The surface covered by this antibody Fv lies on the bacterial 50S ribosomal protein L29. It runs from the amino-terminal loop across neighbouring helices, where charged side chains border small and aliphatic ones. All structures and outcomes described here were computed, and none was measured in an assay.

Target sequence: MTMKLRKNDLLEIKKGGLTAIVAKLTQLQVERAKLAGLKMKNELKNLREPKVIRRAIAQLQTLISQVKEIK

Starting Fv: VH: QVQLQQPGAELVKPGASVKVSCKASGYDFTDDYMYWVKQRPGQGLEWIGRIFPGDGDVNYNQKFKGKATLTVDKSSSTAYMQLSSLTSEDSAVYYCAIDGGGLFRYMKYWGQGTSVTVSS VL: DIVMTQSQKFMSTSVGDRVSVTCKASQNINSNLAWYQQKPGQSPKALIYSALIRSSGVPDRFTGSGSGTDFTLTISNVQSEDLAEYFCQQSSNLPLTFGAGTKLELK

Modelled complex:
């Protein structure tokens, strides 16, 4: 399981601009909802995965705020 | 800085097994999935599977279940892929590679490949 | 399994040209696509991930575009060192799957 977005990964995503950042955030939010459903049914095989996704979402939300502030 | 060292070649007999090593350095070995990829001329690239060294979580391509076994030795920062019951179809270059981070599931850093040759 | 199709096995070009390598997925993969470059005798090198994002150290003459099922790697101002094989890879579902590759050749 990939544990988190690394610093260099965040820098690369930032270069893709707001569109790339938002697209990835949306995708992770869908995955988070999917994993939450599996956890509620006791069907989730990797219990660390929801925490990893939550951390990545928070990192991307911070990045969106940073990009908007530069404007 | 990130390096994956693989042996250059392995010559093996049909029916035997081989264990290909991939020694990692320049990052925290327990933080990222290690991926394994097979390449034959004309057959392209095939994803074999991945292992997370931190907890041993493994995902196999169904095509390679029973053929490939992925393990790690955390103390030596080394990943291993064992190929069993070798046939000529297993002759290929095998790469180890590190996940690019996050949930992107792409291979950012690659070993130089191990050429496995199965000869009768 | 998601099938990745690169319809052109070979593409001819000249230094300075603009070329586009295409890749089609058998189902919607959103932006979960990576592009790799491979030169003879070398391991693949990651160029683009998440359809759009250049990996560190990749020249900005390489651009990725597309989403859903249709994806393009565009190389502007082709250089002699860009003559290589290019593979797409979907990262949406396990097993990860690759296109068969497109070889870019000098004309």
């Amino acid at each position: 399981m990939t544990m988190k977005l690394r610093k260099n990964d965040l820098l690369e995503i930032k270069k893709g601009g707001l569109t790339a950042i938002v697209a990835k955030l949306t995708q992770l939010q869908v995955e988070r909802a999917k994993l939450a459903g599996l956890k509620m049914k006791n069907e989730l095989k990797n219990l660390r995965e929801p925490k990893v996704i939550r951390r990545a979402i928070a990192q991307l939300q911070t990045l969106i705020s940073q990009v908007k502030e530069i404007k | 800085q990130v390096q994956l060292q693989q042996p250059g070649a392995e010559l093996v007999k049909p029916g035997a097994s081989v264990k290909v090593s991939c020694k990692a350095s320049g990052y925290d070995f327990t933080d990222d999935y290690m991926y394994w990829v097979k390449q034959r001329p004309g057959q392209g690239l095939e994803w074999i599977g991945r292992i997370f060294p931190g907890d041993g979580d493994v995902n196999y391509n169904q095509k390679f279940k029973g053929k490939a076994t992925l393990t790690v030795d955390k103390s030596s920062s080394t990943a291993y892929m064992q190929l069993s019951s070798l046939t000529s179809e297993d002759s290929a270059v095998y790469y180890c590679a590190i996940d690019g981070g996050g949930l992107f599931r792409y291979m950012k850093y690659w070993g130089q490949g191990t050429s496995v040759t199965v000869s009768s | 399994d998601i099938v990745m199709t690169q319809s052109q096995k070979f593409m001819s070009t000249s230094v300075g040209d603009r070329v586009s390598v295409t890749c089609k997925a058998s189902q919607n993969i959103n932006s979960n696509l990576a592009w790799y470059q491979q030169k003879p005798g070398q391991s693949p090198k990651a160029l683009i991930y998440s359809a759009l994002i250049r990996s560190s150290g990749v020249p900005d003459r390489f651009t990725g575009s597309g989403s859903g099922t249709d994806f393009t790697l565009t190389i502007s101002n082709v250089q002699s060192e860009d003559l290589a094989e290019y593979f797409c890879q979907q990262s949406s579902n396990l097993p990860l799957t690759f296109g068969a590759g497109t070889k870019l050749e000098l004309k």

Residues are numbered sequentially along each chain. Antibody residues are marked heavy or light, and unmarked residues belong to the target. Each variant was built on, and compared with, the best design so far, termed the incumbent.

## Light Ser31

Isoleucine in place of light Ser31, in CDR-L1, was predicted to help binding greatly. The serine had made no stable contact, whereas isoleucine lay against Ala23 and Gln27, probably covering exposed helix surface with its branched hydrocarbon. Light Ser50 gained a hydrogen bond to Lys24, although heavy Phe104 left Ile13. This variant became the incumbent.

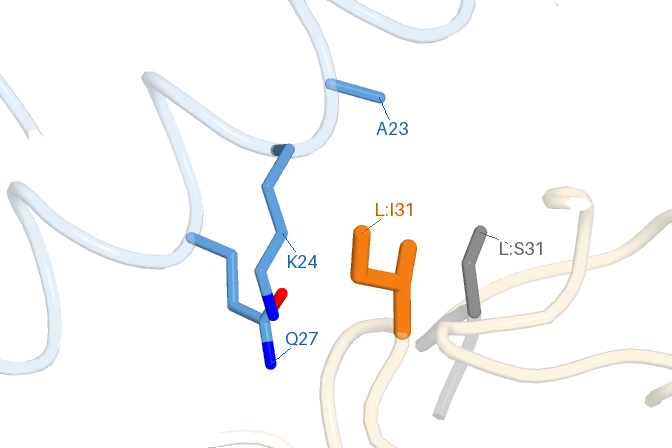
Isoleucine in place of light Ser31 near Ala23, Lys24 and Gln27, with the old side chain gray, the new one orange and target residues blue. Each close-up shows one of several predicted models, with close polar atoms joined by dashes; only those that persist from model to model count as bonds in the text.

## Light Ile31 and Leu94

A variant with leucine in place of light Ile31 and aspartate in place of light Leu94 showed sharply reduced predicted binding. Leucine kept Ala23 but lost Gln27, while light position 94, in CDR-L3, made no lasting contact in either form. Light Ser50 also lost Lys24, and light Leu52 lost Ala20. Poorer fit at light position 31 was plausible, but the two mutations could not be separated.

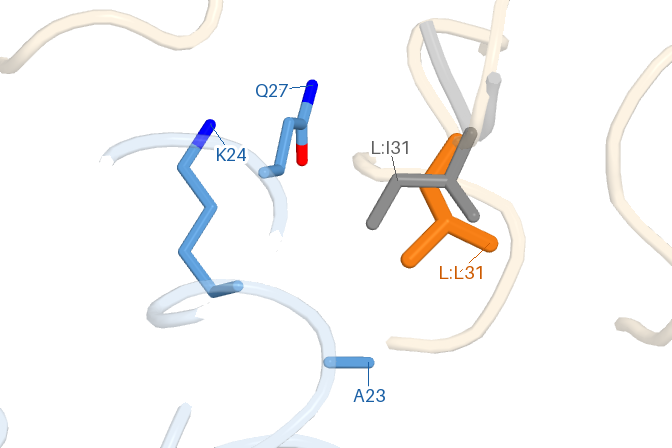
Leucine in place of light Ile31, with Ala23, Lys24 and Gln27.

## Light Ser50 and Ser92

With leucine in place of light Ser50 and asparagine in place of light Ser92, predicted affinity sank below the incumbent's. In CDR-L2, leucine exchanged the hydrogen bond to Lys24 for packing against Ile13 and Lys24, while light position 92 remained peripheral. The Fv shifted, and heavy Leu103 took over Leu5 and Lys24 from heavy Phe104. The added nonpolar contact apparently did not offset these disturbances.

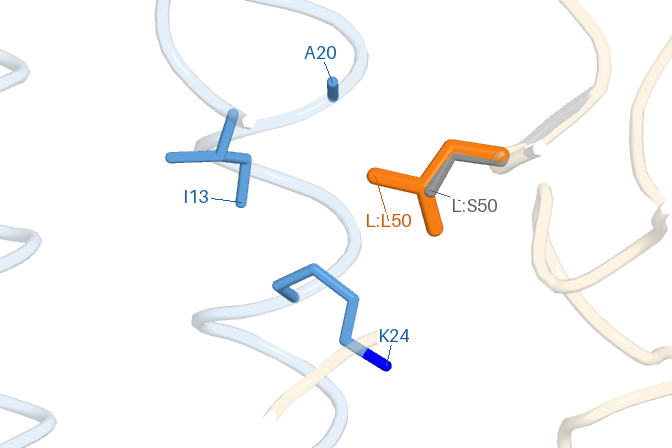
Leucine in place of light Ser50, with Ile13, Ala20 and Lys24, and the old binder superposed on the new pose.

## Light Tyr49

Glutamate in place of light Tyr49, a framework residue, was expected to leave the Fv less able to bind. Tyrosine had both rested against Glu12 and hydrogen-bonded to it. Glutamate formed a salt bridge with Lys24 instead, which probably could not repay the loss of the ring and the arrival of negative charge near Glu12.

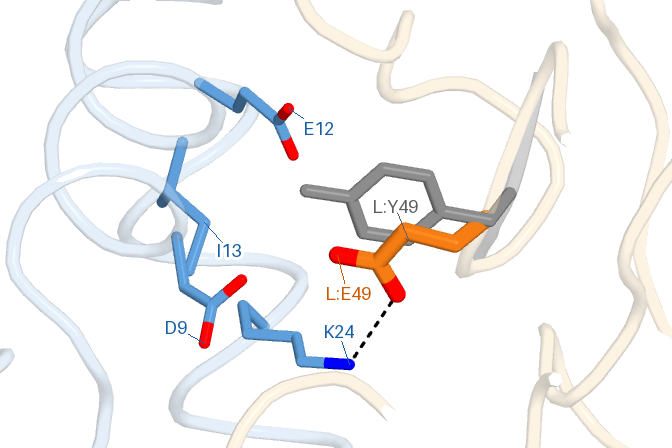
Glutamate in place of light Tyr49, with Asp9, Glu12, Ile13 and Lys24.

## Light Ile31

Tyrosine in place of light Ile31 hurt predicted binding. Like leucine, it retained Ala23 but not Gln27, and a new contact between heavy Leu103 and Met3 did not compensate. The site therefore seemed to reward the compact shape of isoleucine more than bulk.

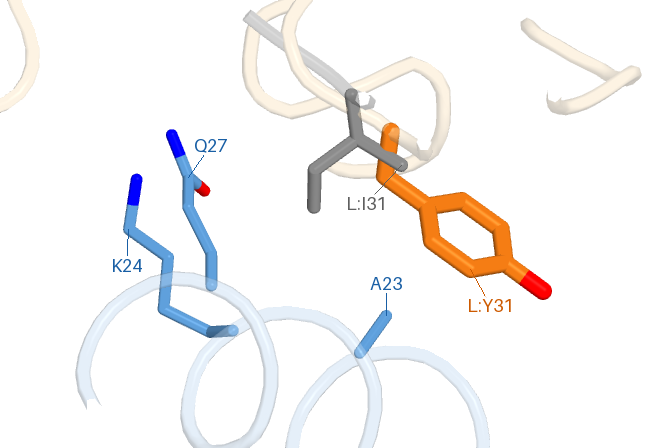
Tyrosine in place of light Ile31, with Ala23, Lys24 and Gln27.

## Heavy Lys108

The variant with threonine in place of heavy Lys108, in CDR-H3, showed a large drop in predicted binding. Lysine had formed a salt bridge with Glu12, which a short, neutral threonine cannot reproduce. The complex could no longer be modelled reliably, so new contacts were unknown, but the result suggested a need for positive charge here.

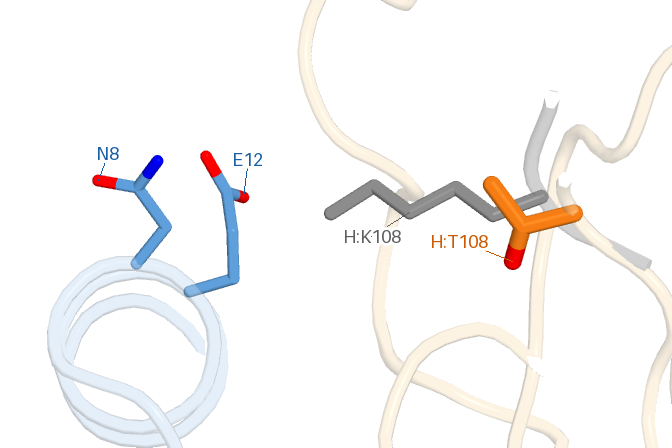
Threonine in place of heavy Lys108, with Asn8 and Glu12.

## Light Ile53

With histidine in place of light Ile53, computed affinity fell far below the incumbent's. This CDR-L2 isoleucine had nestled among Glu12, Ile13 and Lys24. No dependable placement emerged for the variant, perhaps because a flat, polar ring fitted poorly against Ile13 and the hydrocarbon stems of its charged neighbours.

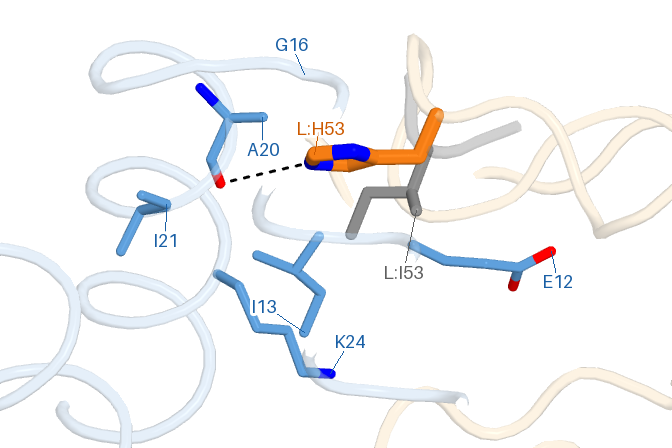
Histidine in place of light Ile53, with Glu12, Ile13, Ala20 and Lys24 among the surrounding residues.

## Light Leu52

Serine in place of light Leu52, also in CDR-L2, was predicted to leave the Fv less able to bind. Leucine had covered Ala20, whose methyl group suits a nonpolar partner, and serine held no contact. Heavy Asp57 gained a hydrogen bond to Asn46, apparently an insufficient replacement.

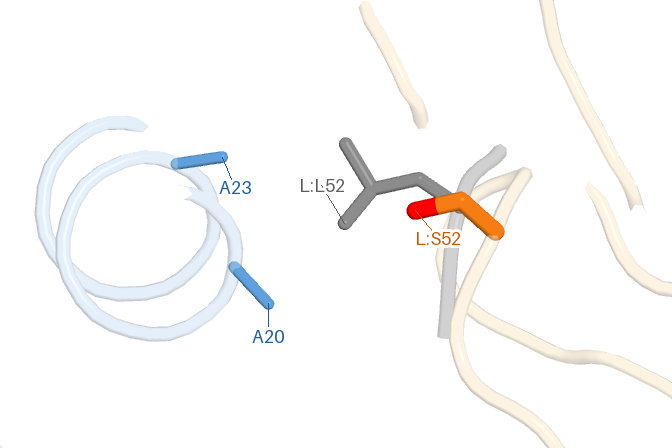
Serine in place of light Leu52, with Ala20 and Ala23.

## Heavy Lys108 and light Ser55

Arginine in place of heavy Lys108, together with histidine in place of light Ser55, was neutral for predicted binding. The salt bridge to Glu12 gave way to an arginine lying near the like-charged Arg6, while histidine, like serine, only grazed Glu12. These contacts did not explain why no penalty followed, and the incumbent stood.

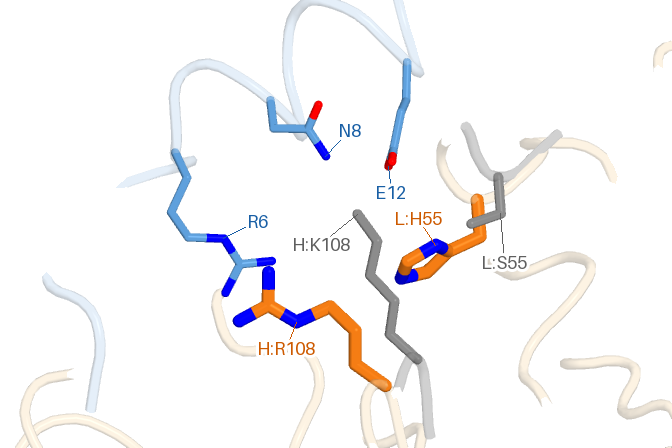
Arginine in place of heavy Lys108 and histidine in place of light Ser55, with Arg6, Asn8 and Glu12.

## A second pairing at heavy Lys108 and light Ser55

The variant with arginine in place of heavy Lys108 and proline in place of light Ser55 showed improved predicted binding. This time arginine kept the salt bridge to Glu12, which proline scarcely touched. Heavy Leu103 gained Leu5 and a backbone hydrogen bond to Lys24, and light Asn30 reached Gln27, although light Ser56 lost its packing on Glu12. Only light position 55 differed from the preceding variant, so it may have acted indirectly through CDR-L2 shape. Both mutations were carried forward.

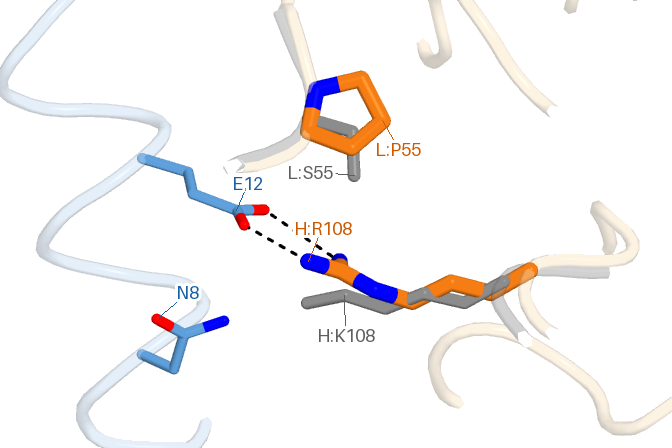
Arginine in place of heavy Lys108 and proline in place of light Ser55, with Asn8 and Glu12.

## Heavy Arg105

With leucine in place of heavy Arg105, in CDR-H3, expected affinity dropped well below the incumbent's. The salt bridge to the target's Glu31 vanished, and leucine found no partner. Heavy Asp32 also lost its salt bridge with Arg6, and CDR-L1 contacts thinned, suggesting that the arginine had helped to seat the wider interface.

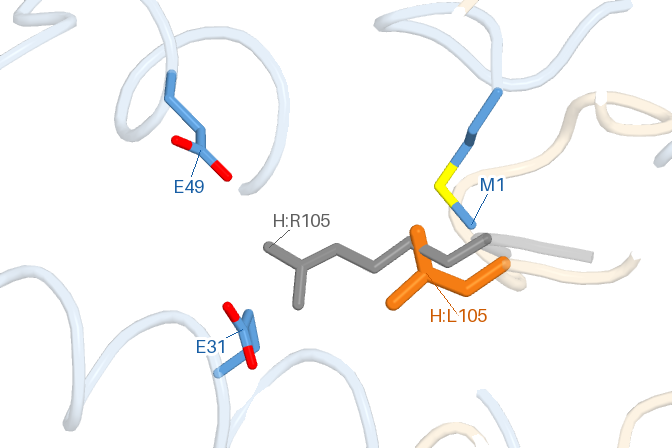
Leucine in place of heavy Arg105, with the target's Met1, Glu31 and Glu49.

## Heavy Phe104

Serine in place of heavy Phe104 was predicted to leave the Fv better able to bind. The ring had packed against Leu5, Asp9 and Lys24, whereas serine hydrogen-bonded to Lys24, and the backbone of heavy Gly102 gained bonds to Asp9 and Lys24. Removing the ring probably let CDR-H3 satisfy these charged groups, outweighing lost packing that included heavy Leu103 on Ile53. Heavy Tyr33 also gained Met1, and this variant became the incumbent.

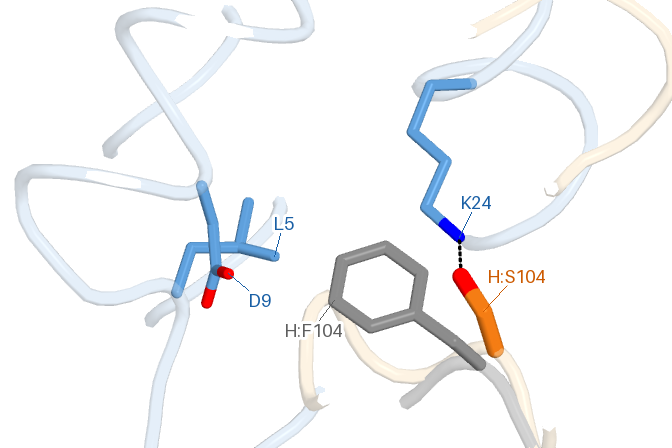
Serine in place of heavy Phe104, with Leu5, Asp9 and Lys24.

## Heavy Tyr33

Glycine in place of heavy Tyr33, in CDR-H1, made little difference to predicted binding. Packing against Met1 disappeared with the ring, implying that this contact at the target's terminus contributed little. The tyrosine was retained.

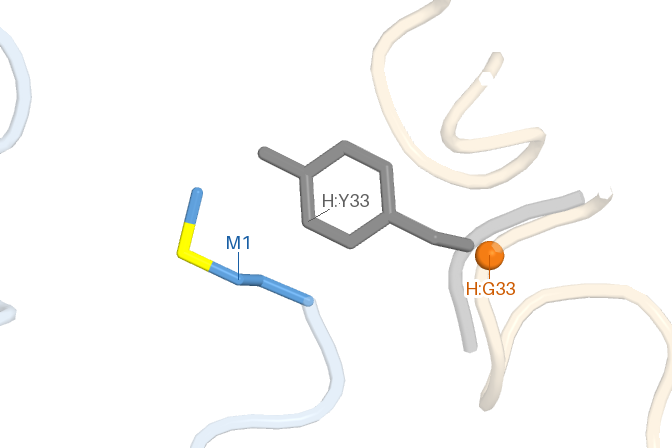
Glycine in place of heavy Tyr33, with Met1.

## Light Pro55 and Ser92

The variant with alanine in place of light Pro55 and asparagine in place of light Ser92 showed essentially unchanged predicted binding and was not kept. The two positions still only brushed Glu12 and Lys34, respectively. Light Ser56 regained packing on Glu12, while heavy Phe52 lost Met1 and heavy Leu103 lost its bond to Lys24. Proline itself thus appeared dispensable in this setting.

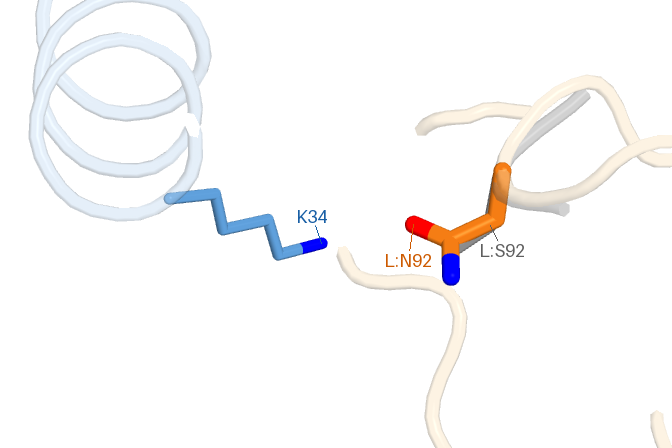
Asparagine in place of light Ser92, with Lys34.

## Heavy Gly100 and Arg108

With tyrosine in place of heavy Gly100 and lysine in place of heavy Arg108, predicted affinity sank far below the incumbent's. Glycine had barely met Asp9, whereas tyrosine lay against Arg6, and lysine preserved the Glu12 salt bridge. Heavy Gly102 lost both backbone hydrogen bonds, and heavy Tyr33 left Met1. Distortion of CDR-H3 by the new ring was plausible, although neither mutation was tested alone.

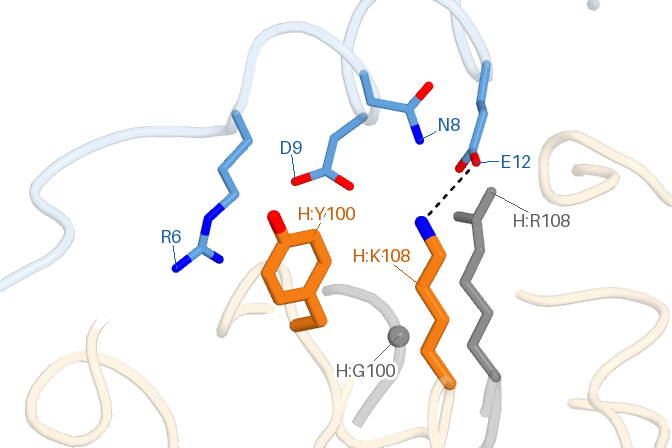
Tyrosine in place of heavy Gly100 and lysine in place of heavy Arg108, with Arg6, Asn8, Asp9 and Glu12.

## Heavy Phe52

Tyrosine in place of heavy Phe52, in CDR-H2, was expected to leave the Fv about as able to bind. The ring stayed against Met1 and added a hydrogen bond to its backbone, while heavy Tyr33 lost that residue. The exchange seemed to balance, and the incumbent remained.

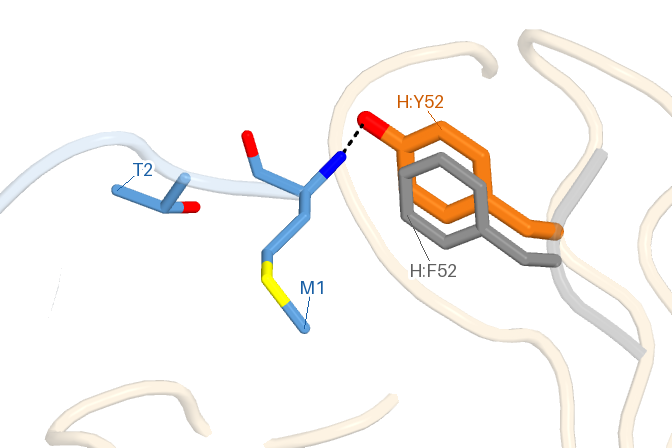
Tyrosine in place of heavy Phe52, with Met1 and Thr2.

## Heavy Asp31 and light Ser56

Glycine in place of heavy Asp31, with phenylalanine in place of light Ser56, was neutral for predicted binding and was not adopted. Glycine gave up only glancing contacts with Met1, Thr2 and Arg6. Phenylalanine kept the backbone hydrogen bond to Glu12 but traded the side-chain bond for packing on Leu11 and Glu12, possibly an even exchange.

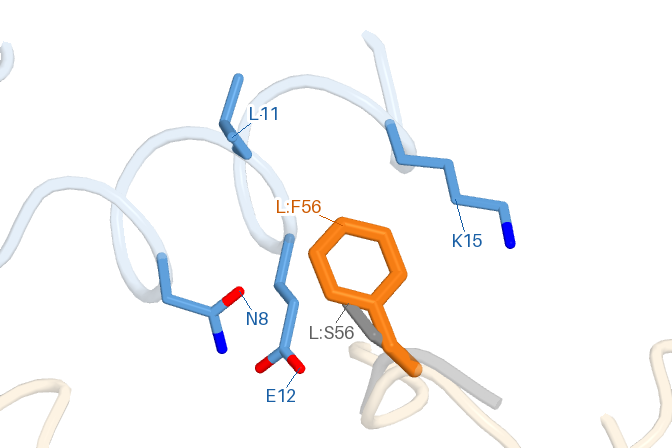
Phenylalanine in place of light Ser56, with Asn8, Leu11, Glu12 and Lys15.

## The resulting design

The best design carried light Ile31, light Pro55, heavy Ser104 and heavy Arg108. Its interface was modelled with confidence, and its predicted binding far exceeded that of the starting Fv.

Final Fv: VH: QVQLQQPGAELVKPGASVKVSCKASGYDFTDDYMYWVKQRPGQGLEWIGRIFPGDGDVNYNQKFKGKATLTVDKSSSTAYMQLSSLTSEDSAVYYCAIDGGGLSRYMRYWGQGTSVTVSS VL: DIVMTQSQKFMSTSVGDRVSVTCKASQNININLAWYQQKPGQSPKALIYSALIRPSGVPDRFTGSGSGTDFTLTISNVQSEDLAEYFCQQSSNLPLTFGAGTKLELK

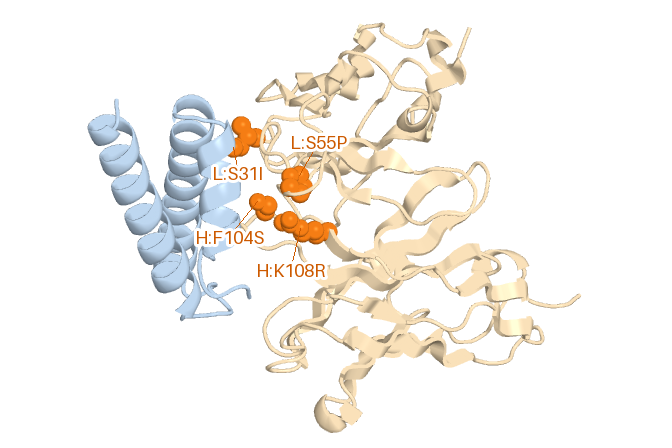
The final complex, with the target pale blue, the binder pale orange and side chains differing from the start as orange spheres.

The predictions favored aliphatic cover for the target's helices: isoleucine at light position 31 against Ala23 and Gln27, leucine at light 52 over Ala20, and isoleucine at light 53 beside Ile13. Glu12 was best served by light Tyr49 and a long basic side chain at heavy 108. Lys24 suited small hydrogen-bonding partners, namely light Ser50, heavy Ser104 and the heavy Gly102 backbone, which also engaged Asp9. Heavy Arg105 was worth keeping, although its salt bridge was not among the final contacts.

Changes around Met1 and at light position 56 were tolerated without gain. The predictions argued against removing the positive charge at heavy 105 or 108, placing an acid at light 49, making light 52 or 53 polar, and putting an aromatic ring at light 31, heavy 104 or, less certainly, heavy 100.